The starting design is a 122-residue nanobody, modelled with its CDR loops and part of its framework against helices, a strand and loops of bacterial 6-carboxy-5,6,7,8-tetrahydropterin synthase.

Target sequence: MYISTKRFTGYPCTHRQWRDEGHCRFVHGYSREFSFWFKAKTLDEKGWVMDFGGFKEFKTFLDDTFDHTFLANADDPELPLFEEMHKKGIVKLRVLESVGMEGTSKFLHQKMNEYLDKKTGGRVYCFRVETRENEKNSGLYEEDKSGFSAV

Starting nanobody: EVQLVESGGGVVQPGGSLRLSCAASGFTISDYLMYWYRQAAGIERELIASITRSGSTGYVDSVKGRFTISRDNSENTMYLQMNSLRAEDTGLYYCARPEDPLIVIFDRPAYWGQGTLVTVSS

Here is the predicted structure of the unmutated complex.
Amino acid sequence: MYISTKRFTGYPCTHRQWRDEGHCRFVHGYSREFSFWFKAKTLDEKGWVMDFGGFKEFKTFLDDTFDHTFLANADDPELPLFEEMHKKGIVKLRVLESVGMEGTSKFLHQKMNEYLDKKTGGRVYCFRVETRENEKNSGLYEEDKSGFSAV
Amino acid sequence: EVQLVESGGGVVQPGGSLRLSCAASGFTISDYLMYWYRQAAGIERELIASITRSGSTGYVDSVKGRFTISRDNSENTMYLQMNSLRAEDTGLYYCARPEDPLIVIFDRPAYWGQGTLVTVSS
Repeated sequence: MYISTKRFTGYPCTHRQWRDEGHCRFVHGYSREFSFWFKAKTLDEKGWVMDFGGFKEFKTFLDDTFDHTFLANADDPELPLFEEMHKKGIVKLRVLESVGMEGTSKFLHQKMNEYLDKKTGGRVYCFRVETRENEKNSGLYEEDKSGFSAV
Repeated sequence: EVQLVESGGGVVQPGGSLRLSCAASGFTISDYLMYWYRQAAGIERELIASITRSGSTGYVDSVKGRFTISRDNSENTMYLQMNSLRAEDTGLYYCARPEDPLIVIFDRPAYWGQGTLVTVSS
């Protein structure tokens, strides 16, 4: 089993945890970083798990989702206000089921594997994603796939 | 093809109740973030309720405590139970599905039904 990694950095975005009773209910922001762990049973014809230059379209998706955006929960009761702010050009709104670091990692795990399935026909699998909010804290999502499990 | 068909609208007195249905075809309703919107005459559509893939629900303040969003995955149908109806609830009600199962981007197309009319009048 071969393993490789890719990190994407420099994603300034804001969010809030609207159910939080403390300060996290306020809109706040981080420059998020995303790390991906890939595995494959075989290398490609160039001896790689995947050409790291092959992530251009995925980087465009990351830029569209996390570059200078405001991330709101899909069930946030203030979504009509945020939609109005978006229409007025005050925020660049993106609505997700979960906006925290762990939930973002799960979201990106699914998006990356959709991308890898299209690009590699299932030869490459992303088994771990990390979303880092600062030097001290991050959230991870891991999911093994049948036929790719490390024992 | 993706289709959404709303039903259950009608005329009701203030304080009354209605249950709206949104029948989905061409996709599995539980795989998507799903929404109810309403549109009063001369006003843009407004979001009123949401249900996530995990089943978490959200409501705007004007309907919270009166309306309940739910879904029946075996029928591939979403519902809006509307209680304690008021004149200001009058409008055309739409269900909506985002283009992407995981993220809503308001500048991009969503799928909508034709709407079902709710009239609250004495």

Numbering runs sequentially along each chain, not by an antibody scheme. Every structure and every effect on binding described here comes from computation, not experiment.

The binder's CDR3 lies along the target strand from Leu93 to Leu96, with a largely hydrophobic stretch flanked by salt bridges to target Lys111 and Asp64. CDR1 and CDR2 meet the target's loops around Ala74, Asp75 and Glu97, while the framework rests against the helix carrying target Pro80, Glu83 and Lys87.

## Mutant 1: position 100

With p.Asp100Trp, the nanobody ranks far worse than the start. Asp100 in CDR3 forms a salt bridge with target Lys111, which a neutral tryptophan cannot do. Losing that pair plausibly contributes, though the mutant cannot be modelled reliably.

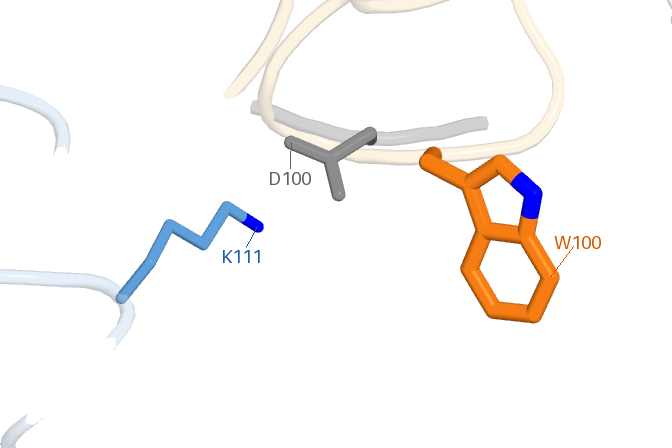
The edit p.Asp100Trp beside target Lys111, with the old side chain gray, the new one orange and the target blue. Dashes in these pictures mark polar contacts in a single prediction; the text counts only contacts that most of the models share.

## Mutant 2: position 58

The edit p.Gly58Lys is predicted to weaken binding. Gly58 in CDR2 only grazes target Asp75. A lysine might seem suited to that acidic neighbor, but it may be too long for the space; its placement is too uncertain to tell.

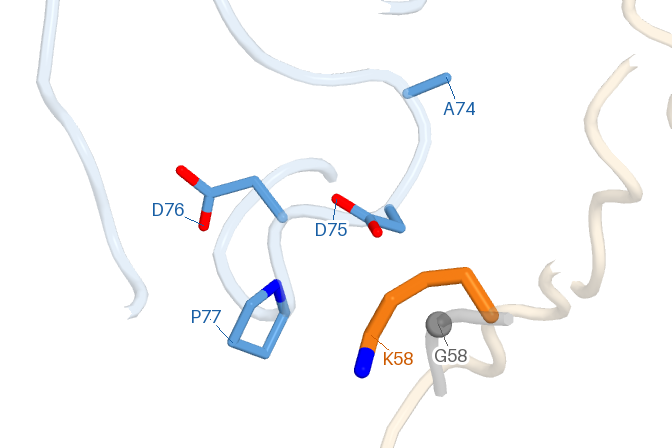
The edit p.Gly58Lys with target Ala74, Asp75, Asp76 and Pro77.

## Mutant 3: position 35

In CDR1, p.Tyr35Trp ranks worse. The tyrosine makes only marginal contact with target Ala74, Leu79 and Val95. The larger ring might crowd this spot instead of filling it, but there is no dependable structure to confirm that.

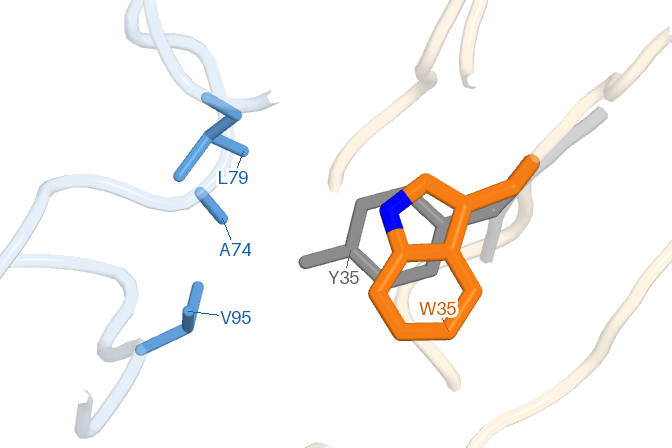
Target Ala74, Leu79 and Val95 around p.Tyr35Trp.

## Mutant 4: position 103

The edit p.Ile103Val leaves the ranking about where it was. Binder Ile103 nestles against target Thr65, Arg94, Leu96 and Phe107, whereas valine, one carbon smaller, keeps only Leu96. The contacts do not explain why that loss costs so little. The edit is not kept.

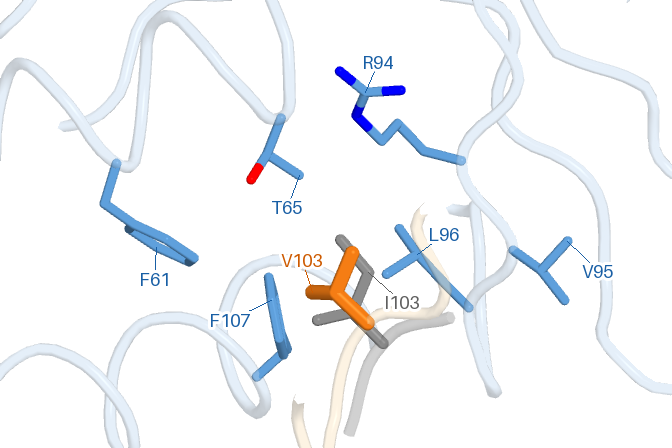
The edit p.Ile103Val among target Thr65, Arg94, Leu96 and Phe107.

## Mutant 5: position 103

At the same site, p.Ile103Trp is predicted to destabilize the complex. Tryptophan cannot be placed with confidence where isoleucine meets target Thr65, Arg94, Leu96 and Phe107. Since valine is tolerated, this pocket seems to forgive a little empty space more readily than much extra bulk.

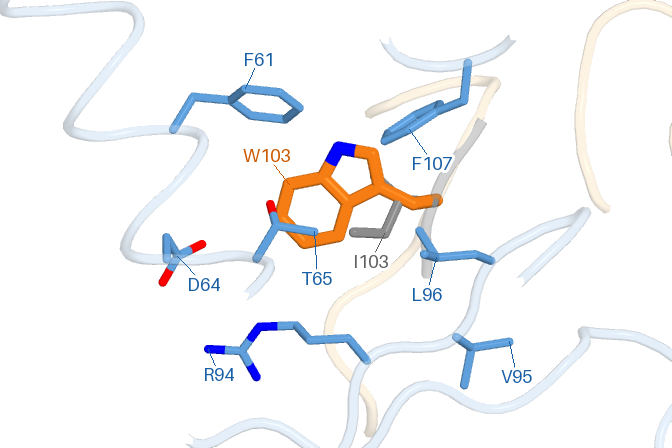
The edit p.Ile103Trp among target Phe61, Thr65, Arg94, Leu96 and Phe107.

## Mutant 6: position 56

Predicted binding is essentially unchanged by p.Ser56Thr. Ser56 in CDR2 hydrogen-bonds to target Arg19 and Asp75, while threonine simply leans on Asp75. Those bonds may be worth little, as often happens when water competes for the same partners. The start remains the current lead.

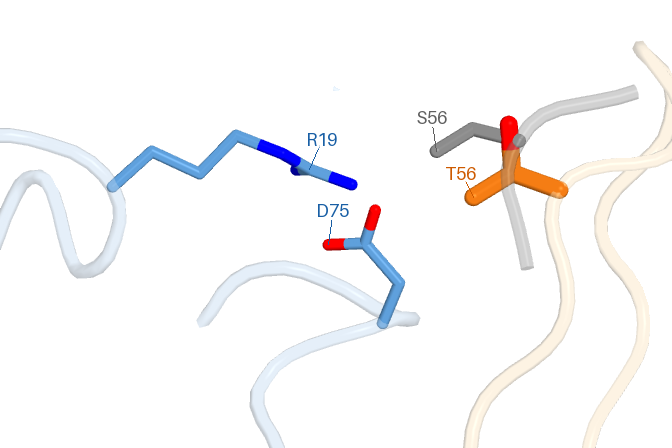
Target Arg19 and Asp75 beside p.Ser56Thr.

## Mutant 7: position 102

The mutant carrying p.Leu102Gly ranks about level with the current lead. Leu102 in CDR3 lies against target Phe107, Gln110 and Lys111, and glycine leaves only glancing contacts. Meanwhile, binder Phe106 trades target Val95 for His86 and Lys87, which may offset the loss. The leucine stays.

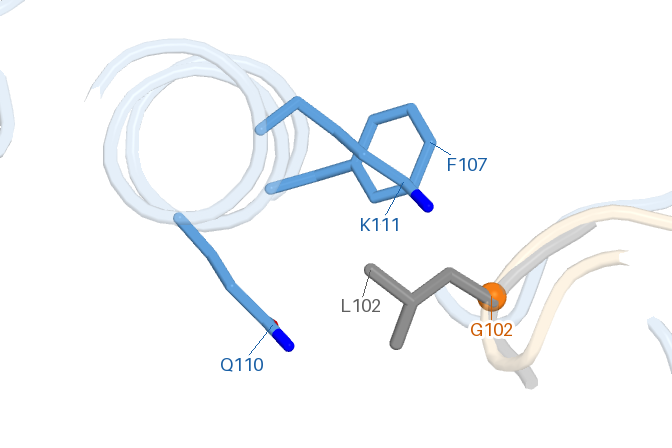
The edit p.Leu102Gly opposite target Phe107, Gln110 and Lys111.

## Mutant 8: position 58

The edit p.Gly58Ser ranks better, and this mutant becomes the current lead. Where glycine skims target Asp75, serine lightly brushes Ala74 and Asp76. Such faint contacts hardly explain the gain, but a small polar side chain may suit this loop better than either bare glycine or long lysine.

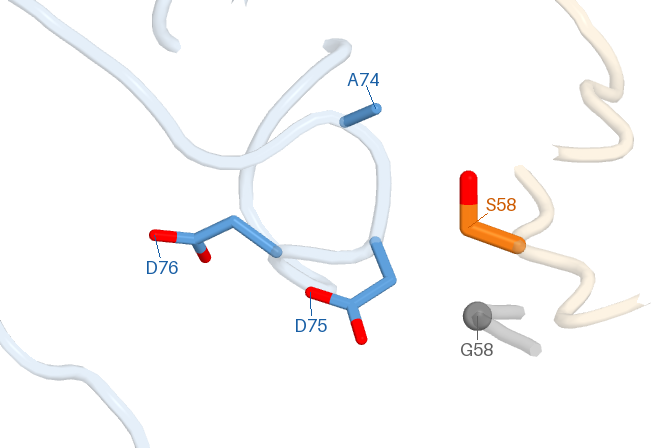
The edit p.Gly58Ser with target Ala74, Asp75 and Asp76.

## Mutant 9: position 103

Adding p.Ile103Leu is predicted to strengthen binding greatly, and it joins Ser58 in the current lead. Leucine meets the same target residues as isoleucine: Thr65, Arg94, Leu96 and Phe107. Elsewhere, binder Ser58 gains target Pro77, binder Leu33 and Leu47 lose target Glu97 and Leu79 respectively, and binder Arg53 loses a backbone hydrogen bond to Glu97.

These changes do not obviously account for so large a gain. Shape is a reasonable inference: leucine branches farther from the backbone than isoleucine or valine and may fit more snugly, without tryptophan's bulk.

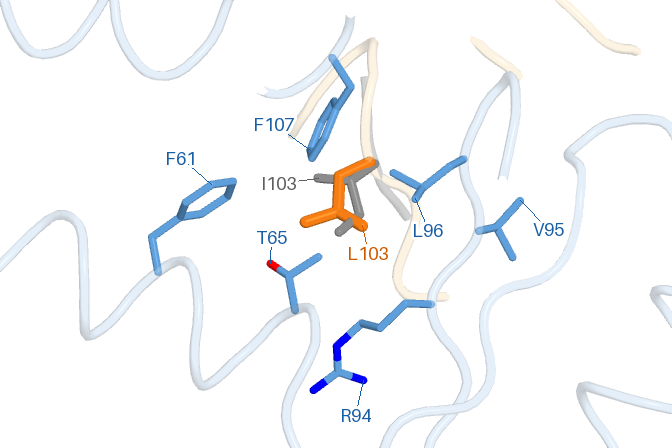
Target Thr65, Arg94, Leu96 and Phe107 around p.Ile103Leu.

## Mutant 10: position 102

Made on the current lead, p.Leu102Gly ranks far worse. Close contact with target Phe107, Gln110 and Lys111 disappears again, but now binder Leu103 also loses Phe107, and binder Leu47 and Ser58 part from target Pro80 and Pro77. Leu102 may help seat its new neighbor. An edit that is harmless in one background can be costly in another.

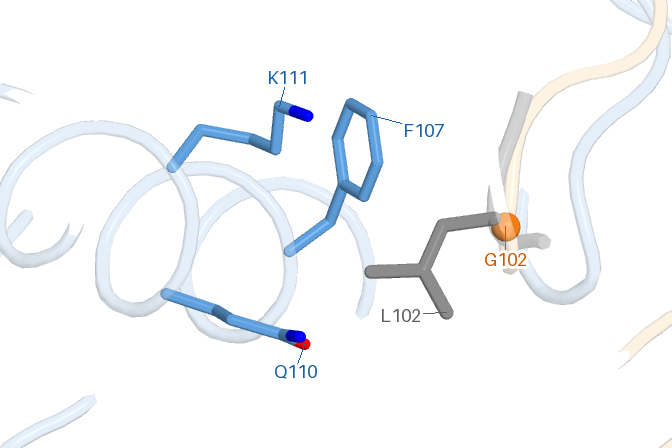
Target Phe107, Gln110 and Lys111 facing p.Leu102Gly.

## Mutant 11: position 33

The edit p.Leu33Lys is predicted to destabilize the complex severely. Leu33 in CDR1 rests on target Ala74; lysine instead forms a salt bridge with target Glu83, and the nanobody shifts. Binder Phe106 gains target His86 and Lys87, but binder Arg45 loses its backbone hydrogen bond to Lys87, and binder Leu47 leaves target Pro80 and Glu83. The new charge pair apparently cannot repay the disturbance to the framework.

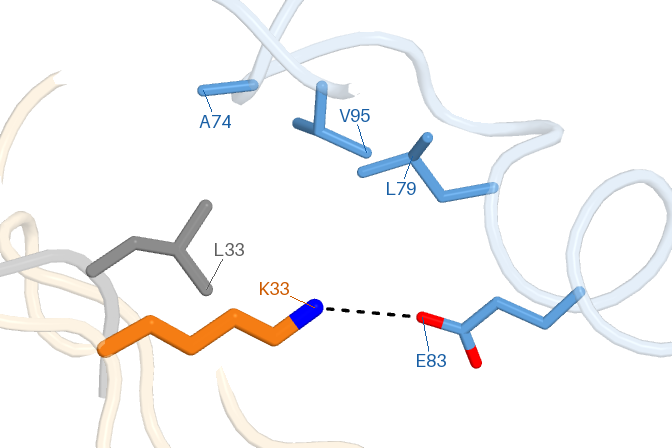
The edit p.Leu33Lys with target Ala74, Leu79, Glu83 and Val95.

## Mutant 12: position 104

A much worse ranking follows p.Val104Met. The backbone hydrogen bond between this CDR3 residue and target Val95 survives, but their packing does not. Binder Leu47 and Ser58 also lose target Glu83 and Pro77, although binder Leu33 and Arg53 regain contacts with target Glu97. Compact, strand-favoring valine probably fits here better than long, flexible methionine.

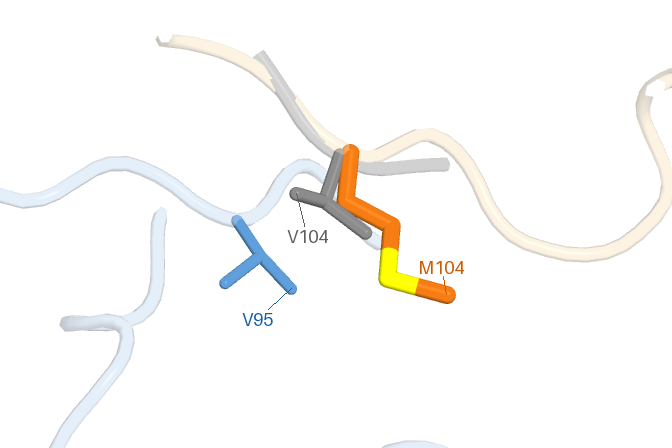
The edit p.Val104Met next to target Val95.

## Mutant 13: position 52

In CDR2, p.Thr52His is predicted to stabilize the complex and is carried forward into the current lead. Histidine keeps threonine's contacts with target Ala74 and Asp75, and also reaches target Glu97, lying against it and forming a hydrogen bond. A ring that can donate to a carboxylate suits this acidic patch, and that likely outweighs binder Leu33 losing Ala74.

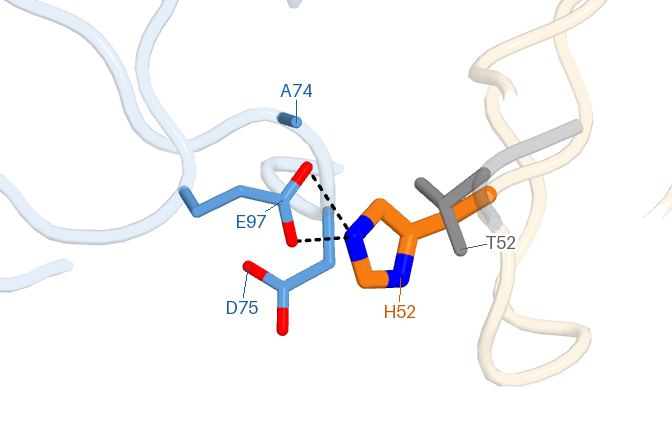
Target Ala74, Asp75 and Glu97 around p.Thr52His.

## Mutant 14: position 105

The edit p.Ile105Phe is predicted to weaken binding sharply. Phenylalanine keeps isoleucine's contact with target Arg94 and adds Asp64, yet binder Asp107 loses its hydrogen bond to target His86. The ring may nudge the adjoining part of CDR3 out of place, so an added contact need not be a net gain.

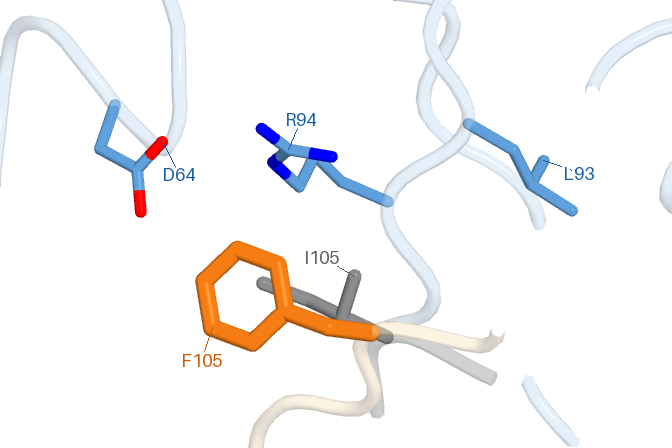
The edit p.Ile105Phe with target Asp64, Leu93 and Arg94.

## Mutant 15: position 102

With p.Leu102Asp, the design ranks far worse. In the current lead, the leucine touches target Phe107 and Gln110; aspartate retains only Phe107. Pressing a carboxylate against an aromatic ring probably costs it water while giving up hydrophobic contact.

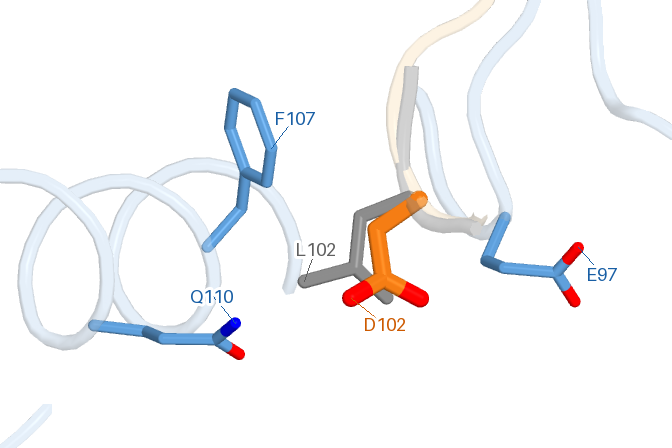
The edit p.Leu102Asp near target Glu97, Phe107 and Gln110.

## Mutant 16: position 59

The edit p.Tyr59Phe makes no appreciable difference to the ranking and is not kept. Either ring only skims target Pro77 and Pro80, suggesting that the hydroxyl contributes little. Binder Asp61 comes near the similarly charged target Glu78, without an evident net penalty.

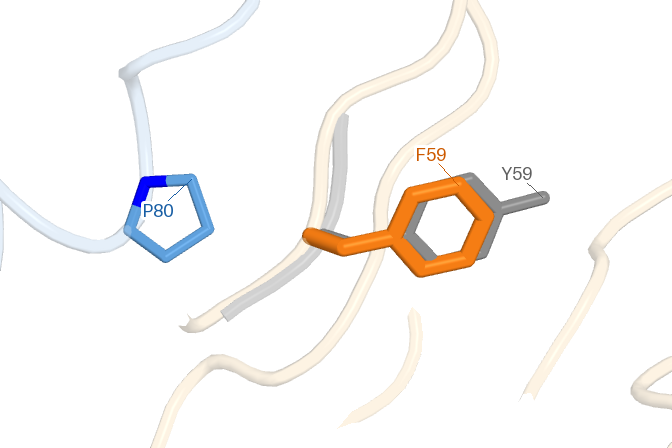
The edit p.Tyr59Phe beside target Pro80.

## The best design and what the target favors

The best design is mutant 13, which carries p.Thr52His + p.Gly58Ser + p.Ile103Leu. It ranks far better than the start, and its interface is predicted with confidence.

Final nanobody: EVQLVESGGGVVQPGGSLRLSCAASGFTISDYLMYWYRQAAGIERELIASIHRSGSTSYVDSVKGRFTISRDNSENTMYLQMNSLRAEDTGLYYCARPEDPLLVIFDRPAYWGQGTLVTVSS

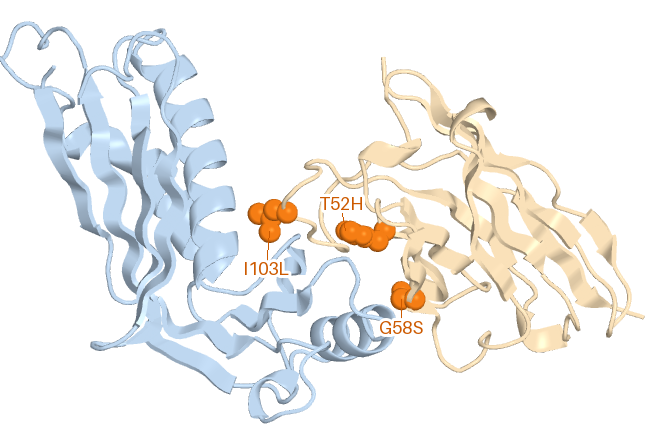
The whole final complex, with the target pale blue, the binder pale orange and the side chains that differ from the start as orange spheres.

The predictions favor a CDR3 of medium-sized aliphatic residues fitted to the target's strand and Phe107. On the binder, that means leucine at 103, leucine beside it at 102, valine at 104 pairing with target Val95, and isoleucine at 105. They also favor keeping binder Asp100 opposite target Lys111.

In CDR2, the preferred residues are a histidine at 52, which joins binder Arg53 in engaging target Glu97, and a small serine at 58 near target Pro77 and Pro80. Framework residues Arg45, Leu47 and Val60 support the modelled interface along the target helix from Pro80 to Lys87, while binder positions 56 and 59 tolerate conservative swaps.

The predictions argue against tryptophan at binder positions 35, 100 and 103, lysine at 33 and 58, and bulkier side chains at 104 and 105. With Ser58 and Leu103 in place, they also disfavor glycine or aspartate at 102. Overall, they reward side chains that fit this surface closely while leaving the nanobody seated as it is.